# Side-chain requirements of a minibinder against acyl carrier protein

The most distinctive residue of this binding site is a serine at the start of a helix, the one through which acyl carrier proteins hold their phosphopantetheine arm. In the target, an acyl carrier protein from Alphaproteobacteria, it lies beside a hydrophobic strip edged with charged residues. Variants of a 94-residue minibinder are compared here with the baseline, meaning the best design up to that point. All structures and effects are predictions from a model, untested by experiment.

Target sequence: MTHDQILQNLNEVFCDIFDDEDIVLTRDTTAEDIEEWDSLNQIKIILACEKKFNVRLNARDINSLENVGAMVDLLAGLNPSAS

Starting binder sequence: SPPPSEEEKREIAQLIGRLFEQNGEVANTPEKKELFARLARAAREREAEKIASLIVALLKLGAQEAAPHLDAYAYMDPELKRLLEKAIAEALNQ

This is the structural model for those sequences.
């Protein structure tokens, strides 16, 4: 799965979780850009990503994410050929 | 929004427990490692008072990674949220 495909799939996850089809993710998007990105929605995002990308995320990886771009890069490294 | 299903609550609890277990694996002292292991189990079983006391103990040791997830706990159990907020506020004010 390419980085662009991962970003597109992640955008769908965010739209579903936040009930907002107008969300458009970029690599620079942060939690500060999305008002409702709280700890519950962080957990929901992690669960949805693990299911969608068939990966396991850990606390060290999650704590290092500065923006959506870092999340895309993490997911690409965990599952570079599958999706 | 609809109330969470028991399956969703279980999935959230299992993930939170796994995250705390991972925090314990990389913790820098045996005391923090043991407390995170206990916290991971309490979180998976949604044992509200144990979760609150273990989070407070970890916060007093400077393990700030024990604090997140309050909104997820509120989603699963409003009583657990109240206990955690009270316990965490007391720890931070002391």
């Amino acid at each position: 799965m390419t980085h662009d495909q991962i970003l597109q799939n992640l955008n769908e996850v965010f739209c579903d979780i936040f009930d907002d089809e107008d969300i458009v993710l970029t690599r620079d998007t942060t939690a500060e850009d999305i008002e409702e990105w709280d700890s519950l929605n962080q957990i929901k995002i992690i669960l949805a990503c693990e299911k969608k990308f068939n990966v396991r995320l850990n606390a060290r990886d999650i704590n290092s994410l500065e923006n959506v771009g870092a999340m895309v890069d993490l997911l690409a490294g965990l599952n570079p050929s599958a999706s | 929004s609809p109330p969470p299903s028991e399956e969703e609550k279980r999935e959230i609890a299992q993930l939170i427990g796994r995250l705390f277990e991972q925090n314990g694996e990389v913790a820098n002292t045996p005391e923090k490692k043991e407390l995170f292991a206990r916290l991971a189990r309490a979180a998976r079983e949604r044992e509200a008072e144990k979760i609150a006391s273990l989070i407070v103990a970890l916060l007093k040791l400077g393990a700030q990674e024990a604090a997140p997830h309050l909104d997820a706990y509120a989603y699963m159990d409003p009583e657990l949220k109240r206990l955690l907020e009270k316990a965490i506020a007391e720890a931070l004010n002391q």

At the start, helix 1 of the binder runs across target I43, I46 and L47 toward A59, while helix 4 covers the serine, S39, and its neighbor L40.

## Helix 1 along the target surface

The first substitution, R18Y, replaces a helix 1 arginine that forms a salt bridge with target E50, hydrogen-bonds to the L57 backbone and lies against the like-charged R56. The variant's predicted binding is far weaker than that of the baseline. No reliable bound arrangement emerges, which suggests that the polar contacts of the arginine help locate the binder.

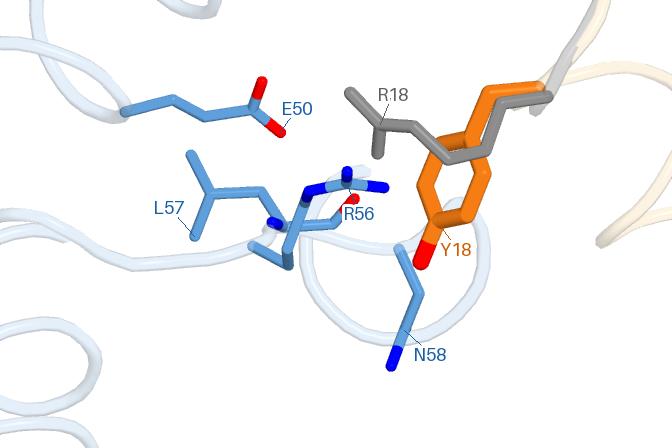
R18Y is laid onto the earlier pose, with the old side chain in gray, the new one in orange, and target E50, R56, L57 and N58 in blue. Here and below, any dashes link polar atoms that lie close in one sampled model; the description keeps to bonds found in a majority of the models.

Binder I12, nearer the start of helix 1, rests on target I43. Should the binder carry I12M, its affinity is expected to hold about steady. Methionine keeps that contact, and binder Q22 gains one with target A59. Either hydrophobic side chain appears adequate, and the baseline keeps isoleucine.

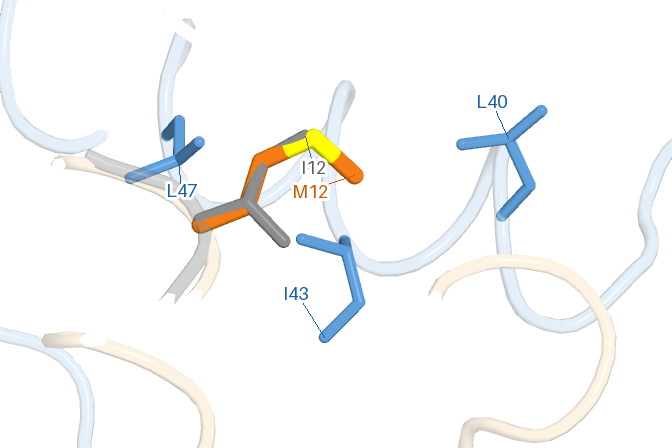
I12M is shown with target L40, I43 and L47.

R18V puts a short, branched side chain in place of the arginine that reaches target E50, R56 and L57. It is predicted to be highly unfavorable for binding. Again the binder cannot be placed with confidence, plausibly because valine supplies neither the charge nor the side-chain hydrogen bond.

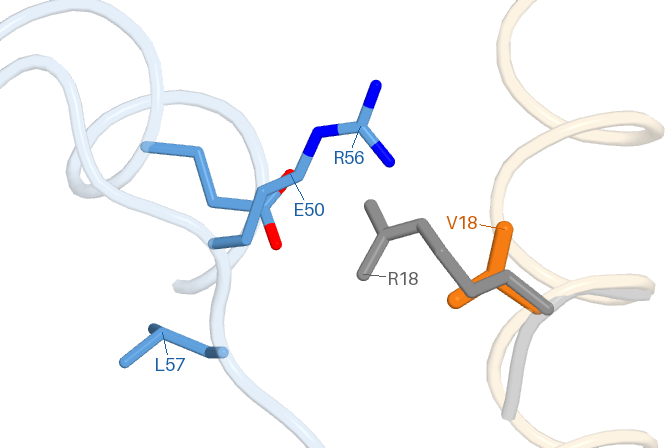
R18V is laid onto the earlier pose beside target E50, R56 and L57.

N23W enlarges a residue late in helix 1 that only grazes target A59. The modelled binding of this variant is far stronger than that of the baseline. Tryptophan lies against target A59, R60 and N63, and its broad ring probably buries surface that asparagine leaves open. N23W is carried forward.

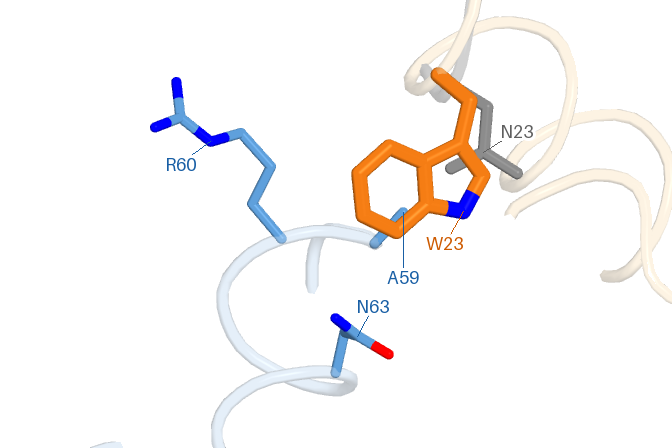
N23W is shown with target A59, R60 and N63.

## The serine patch and the charged rim

In helix 4, binder D71 touches target D38, S39 and L40 and makes several hydrogen bonds with S39, although it shares the negative charge of D38. Should the binder carry D71Y, its computed affinity falls sharply. Tyrosine finds no lasting contact, and binder L15 and Y75 lose target I43 and K44, respectively. The hydrogen bonds seem to outweigh any repulsion, and aspartate stays.

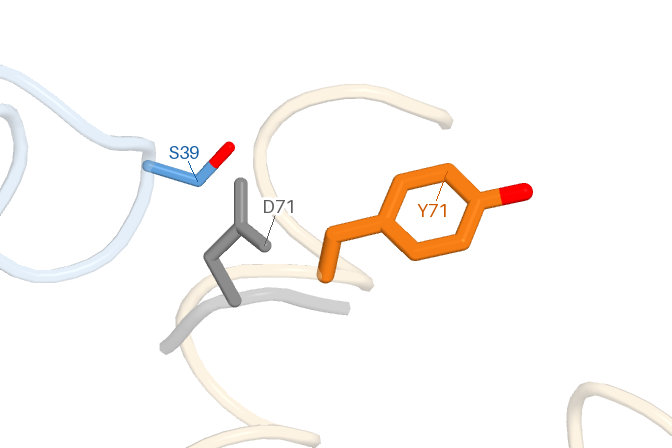
D71Y is shown near target S39, with the old binder laid onto the new pose.

R18Y is next made in the baseline containing W23, where the arginine still meets target E50, R56 and L57. The substitution is predicted to be strongly unfavorable. The binder adopts a different pose, with tyrosine against target K51, so the tryptophan apparently cannot hold the original arrangement without the arginine.

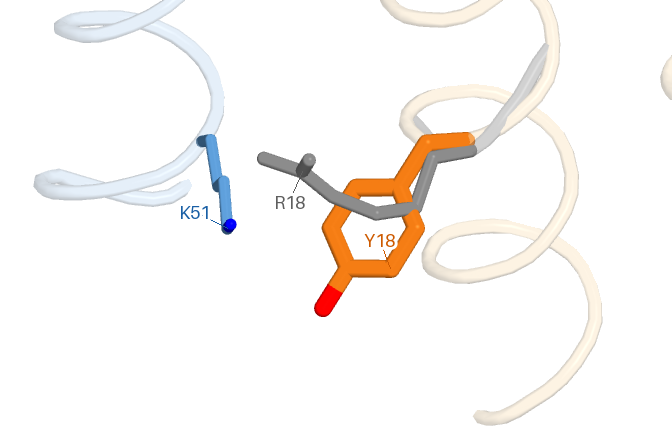
R18Y is shown with target K51, the old binder being laid onto the new pose.

Y75K replaces a helix 4 tyrosine that leans on target L40 and K44. This variant's predicted binding is stronger than that of the baseline. Lysine lies along target D38 and L40, binder A72 engages S39, and binder I16 reaches I43. Binder D71 is no longer close to D38, while binder L15 loses I43. No salt bridge appears at the lysine, so the gain may come from this resettling of the interface. Y75K joins the baseline.

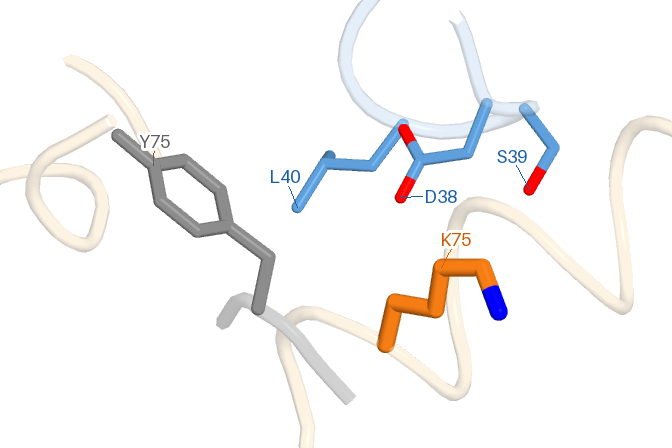
Y75K is shown with target D38, S39 and L40, with the old binder laid onto the new pose.

## The hydrophobic strip and its surroundings

Binder L15 sits in the middle of helix 1, on target I46 and L47. With L15W, affinity is expected to drop steeply. Tryptophan keeps both contacts and adds target I62, and binder K75 gains a salt bridge to D38. However, binder W23 loses R60 and binder A72 loses its hydrogen bond to S39. The bulky ring probably shifts the binder enough to disturb both ends of the site, and leucine is retained.

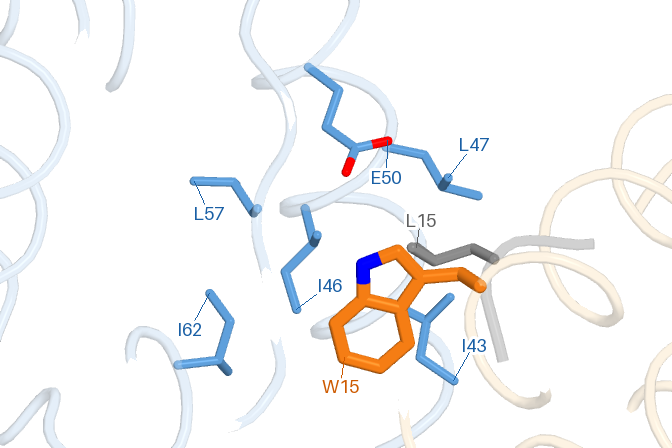
L15W is shown among target I43, I46, L47, E50, L57 and I62.

I55G removes a helix 3 side chain that has no persistent contact with the target. It is computed to be favorable for binding. Glycine makes no such contact either, but binder S1 now meets target F18 and binder I12 reaches L40. The effect is presumably indirect, and the contacts do not explain why glycine, which usually destabilizes helices, should produce it. I55G is carried forward.

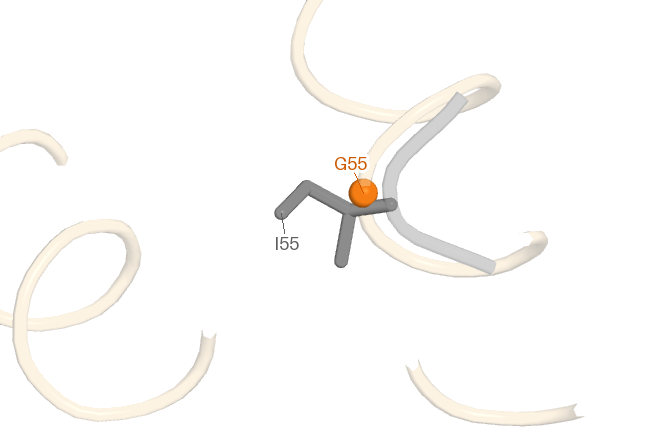
I55G is shown with no target residue near enough to draw.

P2W alters the binder's N-terminal loop, where the proline backbone hydrogen-bonds to target K44. Predicted binding is on par with that of the baseline. Tryptophan only brushes K44 and binder S1 leaves target F18, suggesting that these loop contacts contribute little. Proline remains.

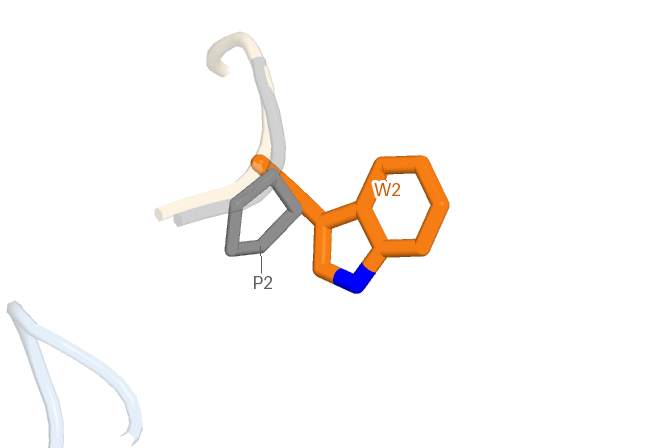
P2W is shown with no target residue within drawing distance.

Binder I16, in helix 1, presses on target I43. Should the binder carry I16N, its modelled affinity falls greatly. Asparagine scarcely reaches I43, and binder I12 loses target L40, although binder L19 gains I62. A polar amide is likely a poor cover for this hydrophobic surface, and isoleucine is kept.

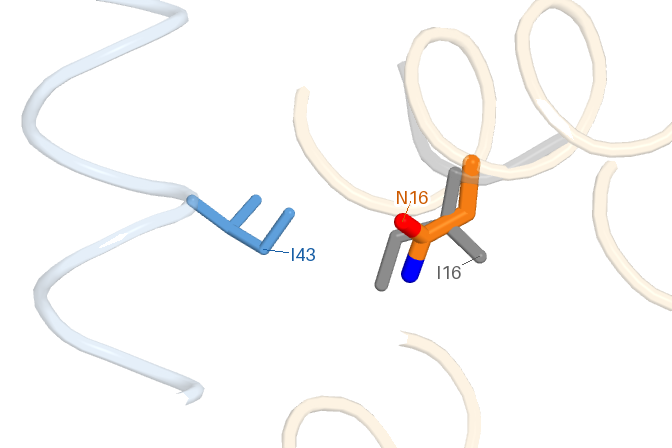
I16N is shown with target I43.

A72L enlarges a helix 4 alanine that sits against target S39 and hydrogen-bonds to it through its own backbone. The substitution is predicted to be very unfavorable. Leucine contacts target L40 and I43 instead, while binder S1, P4 and I12 lose F18, K44 and L40, respectively. The small alanine, which is retained, probably lets the helix approach the serine closely.

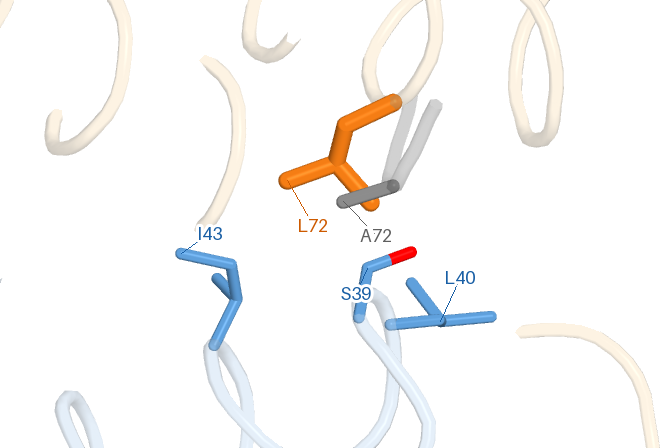
A72L is shown with target S39, L40 and I43.

## The two flanks of the site

K75F exchanges the helix 4 lysine lying on target D38 and L40 for an uncharged ring. The variant's computed binding roughly matches that of the baseline, which keeps lysine. Phenylalanine touches the same two residues, so positive charge seems unnecessary and an aromatic ring acceptable. The earlier disadvantage of tyrosine may reflect its hydroxyl or its different placement, although that comparison uses another baseline.

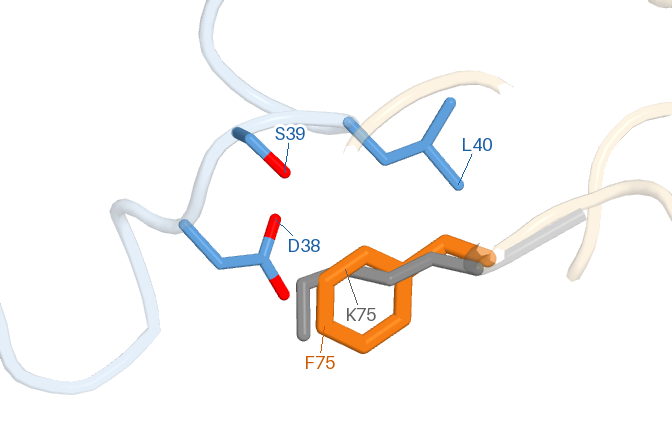
K75F is shown with target D38, S39 and L40.

Binder Q22, in helix 1, touches target N58 and hydrogen-bonds to the A59 backbone. With Q22E, affinity is expected to stay about level. Glutamate preserves both interactions, probably because either side chain can offer an oxygen to the backbone amide. Glutamine stays in the baseline.

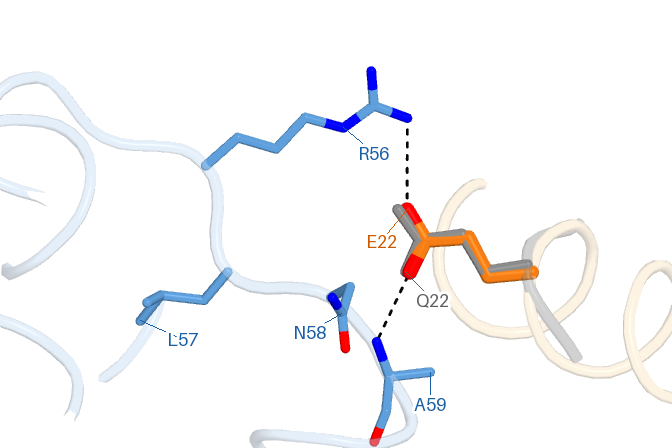
Q22E is shown with target R56, L57, N58 and A59.

V26E places an acid at the far end of helix 1, where valine touches target R60. It is predicted to be neutral for binding. Glutamate keeps the contact and adds a salt bridge with R60, whose benefit may be offset by the cost of drawing both charges away from water. The substitution is not adopted.

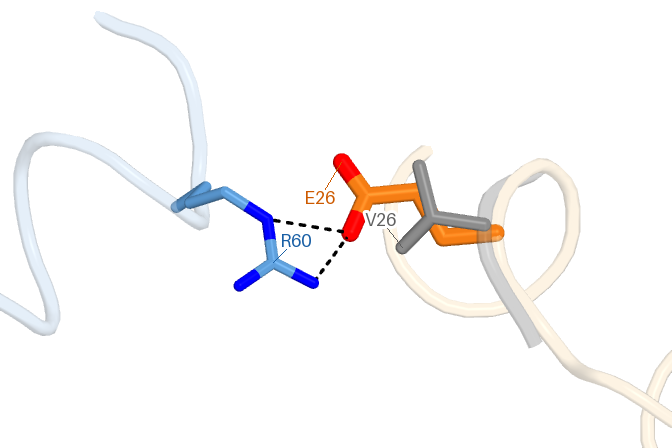
V26E is shown with target R60.

L19I changes the branching of a helix 1 residue that rests on target A59. Modelled binding is comparable to that of the baseline. Isoleucine touches both A59 and I62, while binder P4 and V26 lose target K44 and R60, respectively. These small changes may cancel, and leucine is kept.

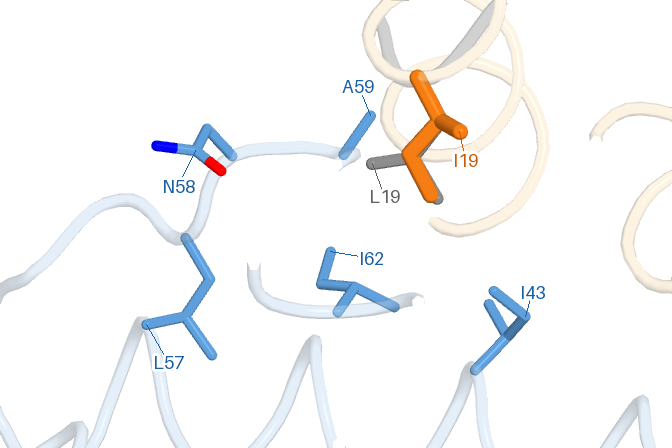
L19I is shown with target I43, L57, N58, A59 and I62.

In this baseline, binder R18 still pairs with target E50 and bonds to the L57 backbone, close to R56. Should the binder carry R18P, its predicted affinity falls drastically. No dependable pose is found. Like tyrosine and valine, proline cannot reproduce the polar contacts of arginine, and it may also kink helix 1.

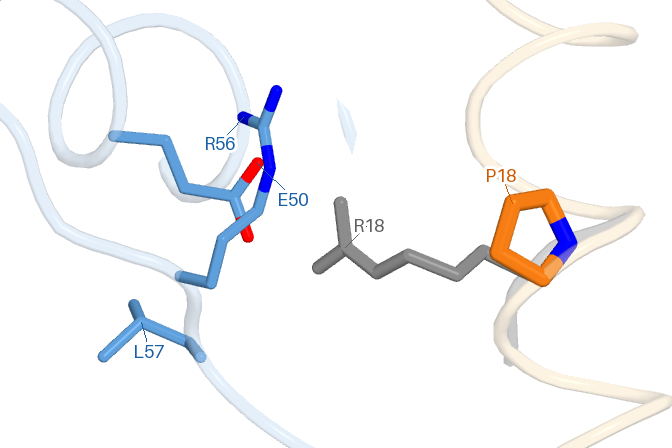
R18P is laid onto the earlier pose beside target E50, R56 and L57.

## The interface as a whole

The best design carries N23W, Y75K and I55G, and its predicted binding is far stronger than that of the starting binder.

Its sequence is: SPPPSEEEKREIAQLIGRLFEQWGEVANTPEKKELFARLARAAREREAEKIASLGVALLKLGAQEAAPHLDAYAKMDPELKRLLEKAIAEALNQ

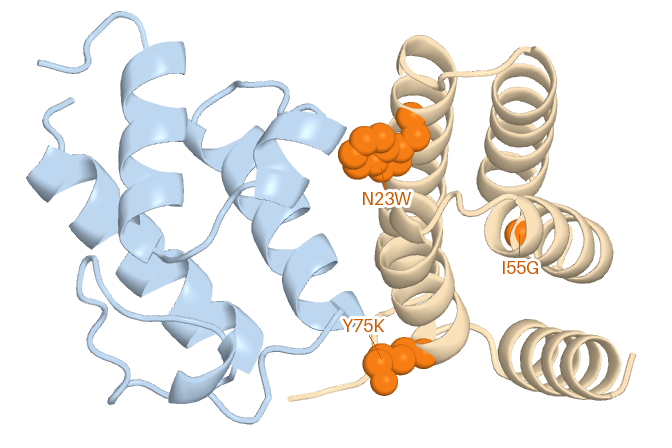
The whole final complex is shown with the target in pale blue, the binder in pale orange and the side chains that differ from the start as orange spheres.

The predictions favor a binder that covers the hydrophobic strip and secures a polar anchor on each side. One anchor is arginine at binder position 18, reaching target E50 and the L57 backbone. The other is aspartate at 71, together with a small alanine at 72, against target S39. Between them, medium-sized hydrophobic side chains at binder positions 12, 15 and 16 suit target L40, I43, I46 and L47, while tryptophan at 23 extends the interface over A59, R60 and N63. Lysine or phenylalanine serves at binder position 75, and glycine at 55 is favored away from the interface.

Binder positions 2, 19, 22 and 26 each tolerate the one alternative examined, with no clear predicted gain even from an added salt bridge. The predictions argue against replacing the arginine at 18, introducing bulk at 15, 71 or 72, and placing a polar side chain at 16.